Q: The target is a DUF2268 domain-containing protein from Bacillales: MGWLFYYGVKQMEDIKEVILNDEQLQEKLTFWQKKLRLQDWIIEVRVARASEIERNRAAEVSWVLPKKMASICILDQEDYPRGLMGERDMENDLVHELLHLHFAPIHDFNSDNEHYEIYEEQAIESITYGLIALERT

The starting design is a 65-residue minibinder: MNLHDIAIFRSQRIMRRNPDPRRISPEDKKKLRGYLLFLELNRPEGDPAVDEMIEIVREYLRRAQ

Predicted starting complex, target first:
Amino acid sequence: MGWLFYYGVKQMEDIKEVILNDEQLQEKLTFWQKKLRLQDWIIEVRVARASEIERNRAAEVSWVLPKKMASICILDQEDYPRGLMGERDMENDLVHELLHLHFAPIHDFNSDNEHYEIYEEQAIESITYGLIALERT
Amino acid sequence: MNLHDIAIFRSQRIMRRNPDPRRISPEDKKKLRGYLLFLELNRPEGDPAVDEMIEIVREYLRRAQ
């Protein structure tokens, strides 16, 4: 009963290296913004240097919720610590940051709850993994 | 997206698919050592999730010898 699921999960656990420039990143944004039903948002995305984002982040997003405006920065591959962290999937990073926009209202209501942020990140990571895996099958 | 969280999630996945440390593949072992070193070199002050993962992975790798 779990055999197809078992094989699918095992194959999906391998990291597929996906490195994108600004133009390719914009193409992926257009695709995923539609898939995630975020087209009512105005979203900017760019590749950014480590000096432009918070330390030790692979990506980050900021938003102005009343305007549904967001800015996403994805860490430049040249600044990514590939020697220790290994392969990187910038499409996965993008989908992860986009999912934060669906949680943005709940995130703001839970600003005093550090446990909420931990669970939110875990949920987004799991959902991102599943969405990427489904799209690539 | 925090690189520490990425390292933690990936370490957990490796240890779950290799429940017996003595049977871990050389490739998975190398990846796990890389994540551990990243966490150690970039250890944030007062982050119990990072501190706990460092200790868990250290013990796992000790058993994997």

How does it sit?

A: The binder's M1 pairs backbone to backbone with target strand residues A58 and A59, and lies against target D93 and H96. In the binder's first helix, L3 nestles among target N56, R57, A58, Y80 and P81, while F9 and R13 meet target E125. Both binder helices gather around target M85. These structures are models, and every effect on binding is computed from them rather than measured.

Q: What does F38I do?

A: It gives a predicted loss. In the second helix, isoleucine still meets target P81, L84 and M85, but may fill that hydrophobic patch less well than the ring. Binder N2 gains a hydrogen bond to target R57, while binder A7 leaves target M85 and binder R13 loses its salt bridge to target E125.

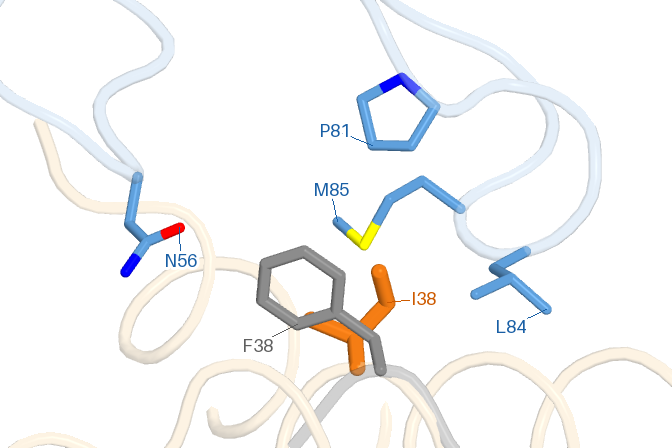
F38I beside target P81, L84 and M85, with the old side chain gray, the new one orange and target residues blue. Throughout, dashed lines are the polar contacts of just the one model drawn; only those that persist from model to model count as bonds in the text.

Q: And F9R?

A: Predicted binding is stronger. Phenylalanine rests against target Q122 and E125, whereas arginine forms a salt bridge with E125, probably a better match for this acidic surface. An unfavorable approach between binder D5 and target E121 also disappears. This mutant becomes the parent sequence, on which changes are built.

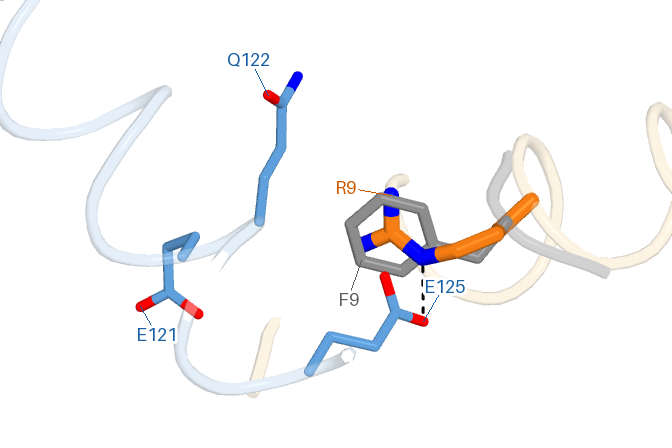
F9R beside target E121, Q122 and E125.

Q: What about M1H+A7M+R9N?

A: The calculation strongly disfavors it. The changes affect the terminal anchor, a contact with target M85 and the salt bridge to target E125. The mutant has no reliable modelled placement, so contacts cannot show which matters most.

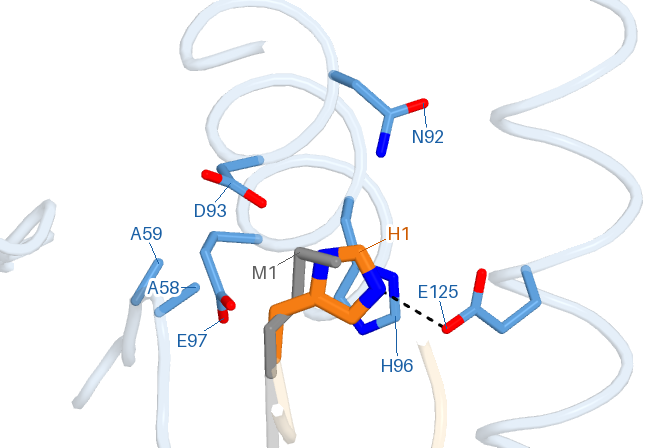
M1H near target A58, A59, D93 and H96.

Q: How does A7I+R9N+L37V fare?

A: It is expected to be a much weaker binder. I7 still touches target M85, but neutral N9 meets target E125 without a salt bridge, and V37 only grazes target L84. Binder Y35, F38 and N42 also shed contacts. Lost charge pairing and a looser second helix may both contribute.

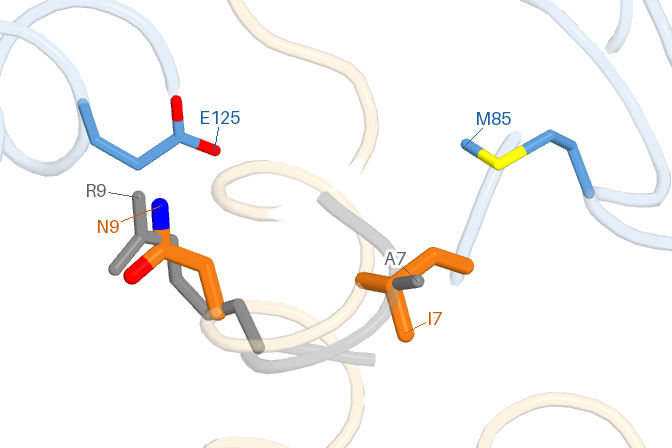
R9N and A7I with target E125 and M85.

Q: What happens with N2L+R13Y+G34E?

A: Predicted binding is weaker. L2 and E34 settle against target R57 and L84 respectively, and position 13 trades target M12 for V9 and E13. However, binder R10 parts from target I15, and binder N42 from target N56, which may outweigh the added packing.

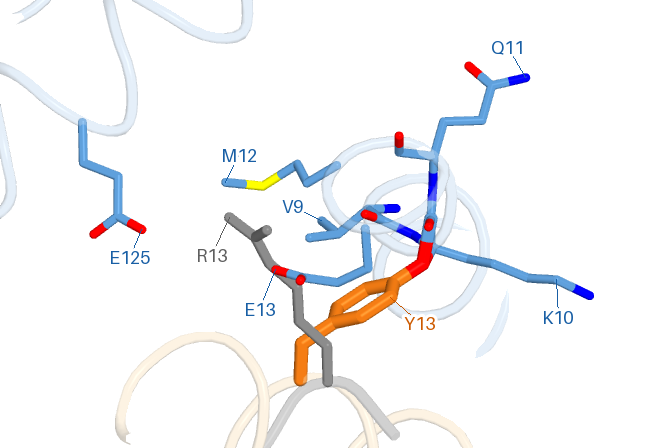
R13Y near target V9, M12 and E13.

Q: And M1V+L3Y+R16I?

A: That brings a large predicted loss, with no dependable pose. Binder R16 hardly reaches target M12 in the parent sequence, so the closely engaged M1 and L3 are likelier explanations, though neither is isolated here.

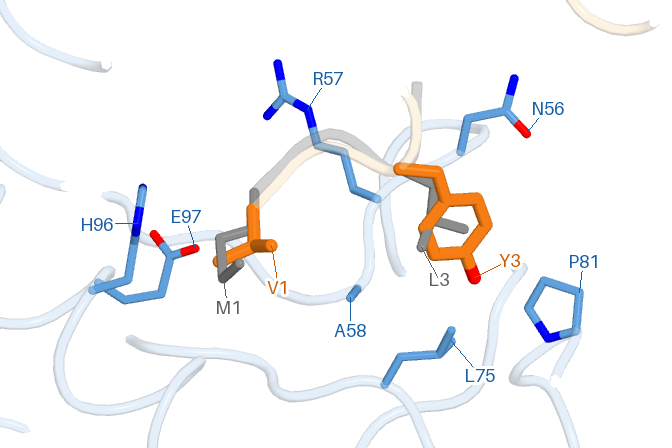
L3Y and M1V with target N56, A58, P81 and H96.

Q: What comes of A7S+R17K?

A: It is expected to reduce affinity. Serine keeps the contact with target M85 but puts a polar group beside a hydrophobic side chain. Lysine stays positive yet scarcely reaches target E13, which arginine lies against. Either could be responsible.

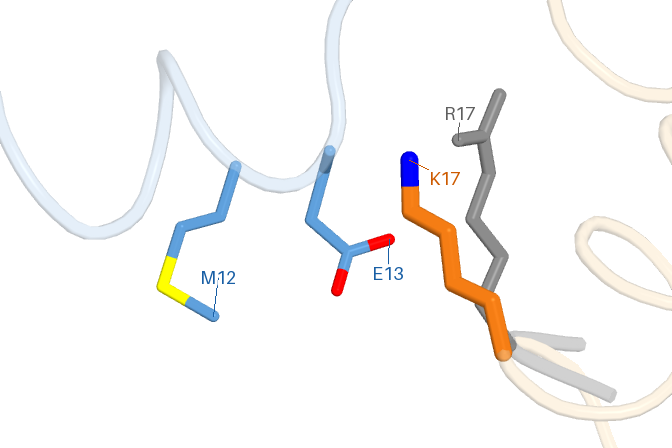
R17K beside target M12 and E13.

Q: What about H4T?

A: Predicted binding is essentially unchanged, and the parent sequence stays. Threonine gives up most of histidine's contact with target N56, while binder R13 picks up target E13. The histidine appears dispensable.

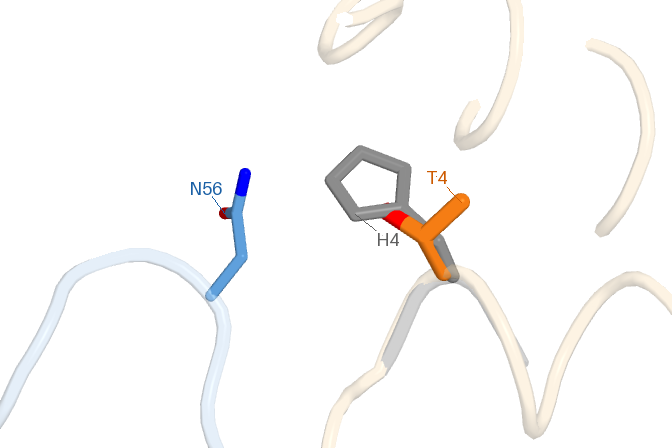
H4T beside target N56.

Q: How does L3W+G34N+L37E do?

A: It is strongly disfavored by the calculation, and its placement is uncertain. Tryptophan may be too bulky for leucine's site by target Y80 and P81. The other changes bring polarity and charge toward hydrophobic target L84, so the cause remains open.

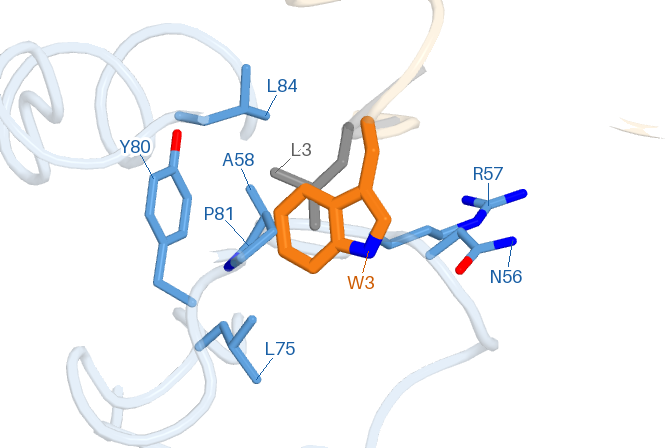
L3W among target N56, R57, A58, Y80 and P81.

Q: And M1Y+L3T+Y35T?

A: Predicted binding is far weaker, again without a trustworthy pose. The mutant alters both residues that pair with the target backbone and removes the binder ring lying on target M85. Their effects cannot be separated.

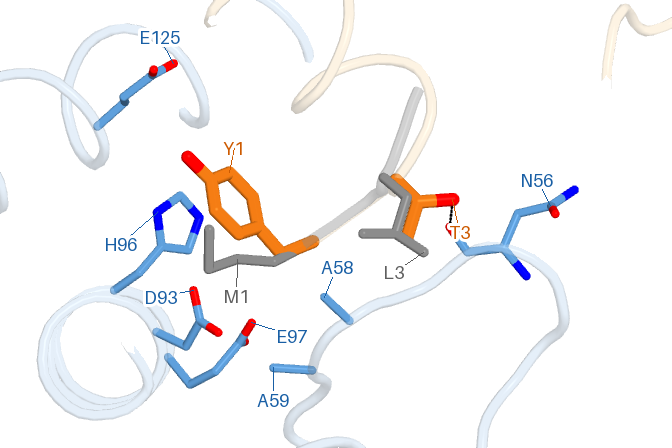
M1Y and L3T near target N56, A58, D93 and H96.

Q: What does N42I do?

A: The calculation shows no clear preference, so the change is not kept. Both side chains rest against target N56 from the second helix, suggesting that this contact does not require the binder's amide.

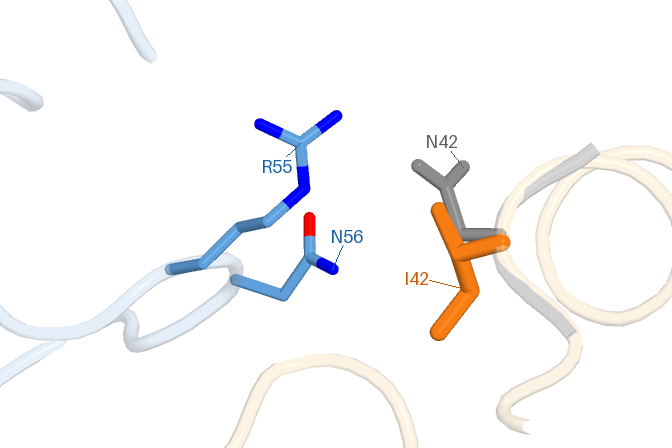
N42I beside target R55 and N56.

Q: And F38L?

A: It is expected to reduce affinity sharply. Leucine retains target P81, L84 and M85 but misses target N56, which phenylalanine reaches in the current parent sequence. Together with F38I, this suggests that the site prefers a broad aromatic ring to a smaller aliphatic group.

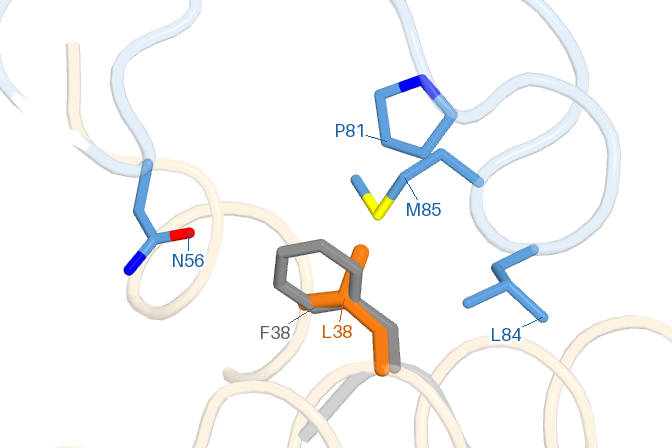
F38L with target N56, P81, L84 and M85.

Q: What happens with M1R+I6M?

A: There is a predicted gain, and this becomes the parent sequence. R1 preserves methionine's backbone bonds, adding salt bridges to target D93 and E125 and hydrogen bonds to target N92 and H96. M6 only brushes target M85, which I6 lies against. A positive charge in an acidic site is the plausible explanation, although the changes are not tested separately.

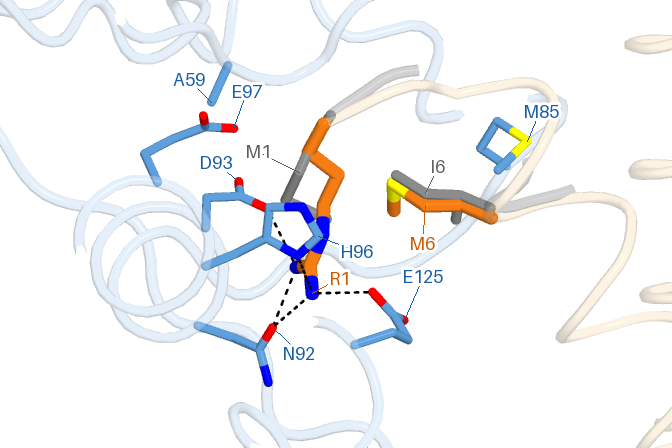
M1R and I6M with target M85, N92, D93, H96 and E125.

Q: How about A7L+R13A?

A: This mutant is expected to be a far weaker binder. Position 13 hardly meets target M12 either way, and L7 stays on target M85. Binder L3 exchanges target Y80 for M85, and binder R1 loses its hydrogen bond to target H96. Extra bulk at position 7 may displace those anchors, but R13A could also contribute.

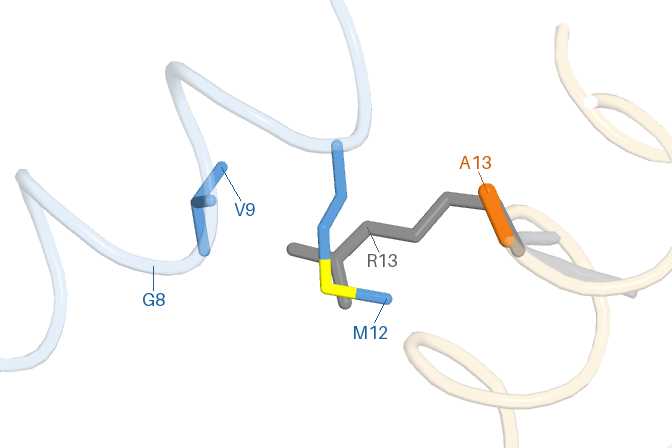
R13A near target G8, V9 and M12.

Q: What does L3Q do?

A: The predicted loss is large. Glutamine keeps the backbone pairing with target N56 and even adds a hydrogen bond to the backbone of target R57, but loses target Y80. That bond probably cannot repay the cost of burying a polar amide in leucine's place.

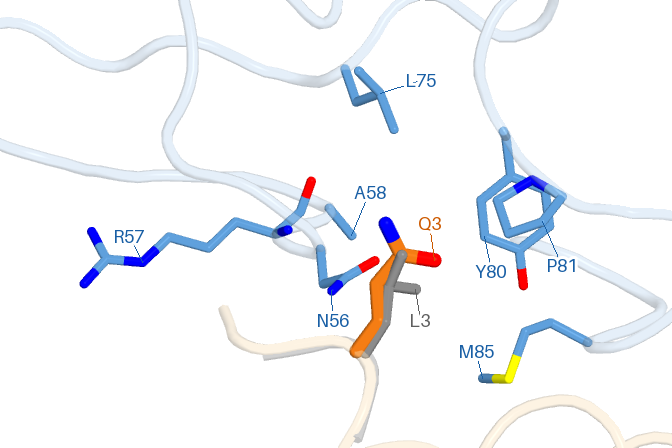
L3Q among target N56, R57, Y80 and P81.

Q: And N2D+H4L+L37T?

A: It is expected to enhance affinity and becomes the parent sequence. D2, like the asparagine before it, only skims target N56 and R57. L4 eases away from target N56, and T37 maintains the contact with target L84. Aspartate may feel the positive charge of target R57, but the contacts do not explain the result.

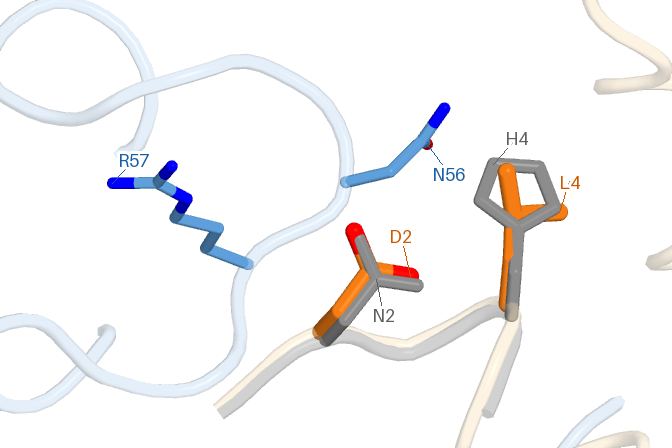
N2D and H4L beside target N56 and R57.

Q: What about R9T+N42Y?

A: The calculation disfavors it. Short, neutral threonine largely loses arginine's contact with target E125. Y42 stays against target N56, and binder M6 loses packing with target M85. Removing a positive charge near acidic residues may be the cost, though the tyrosine cannot be ruled out.

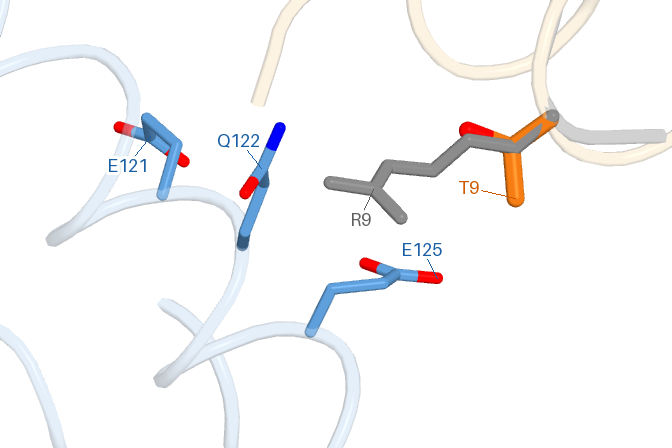
R9T beside target E121, Q122 and E125.

Q: Which design comes out best overall?

A: The one carrying M1R+N2D+H4L+I6M+F9R+L37T, with a confidently modelled interface and predicted binding far stronger than at the start: RDLLDMAIRRSQRIMRRNPDPRRISPEDKKKLRGYLTFLELNRPEGDPAVDEMIEIVREYLRRAQ

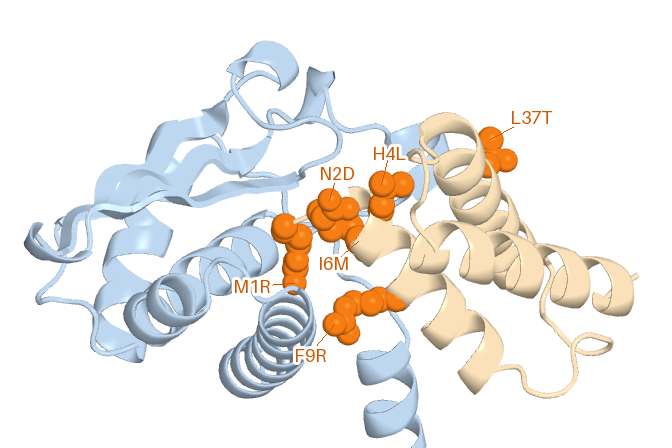
The final complex, with the target pale blue, the binder pale orange and side chains that differ from the start as orange spheres.

Q: So what does this target want from a binder?

A: The predictions favor an N-terminus that pairs with the target backbone, and long, positive side chains facing the acidic region around target D93 and E125. Arginine is favored on its own at binder position 9, and at position 1 alongside I6M. They also favor leucine at position 3 against target Y80 and P81, and phenylalanine at 38 over target P81, L84 and M85. Binder M6, A7 and Y35 complete the packing around target M85, and binder R10 hydrogen-bonds to the backbone of target M85 and E87.

Binder positions 4 and 42 look more tolerant, and 37 accepts threonine in combination. The clearest things to avoid are a polar amide at position 3 and smaller aliphatic side chains at 38. Keeping alanine at 7 also looks prudent, since every mutant replacing it shows a predicted loss, though always with other changes present.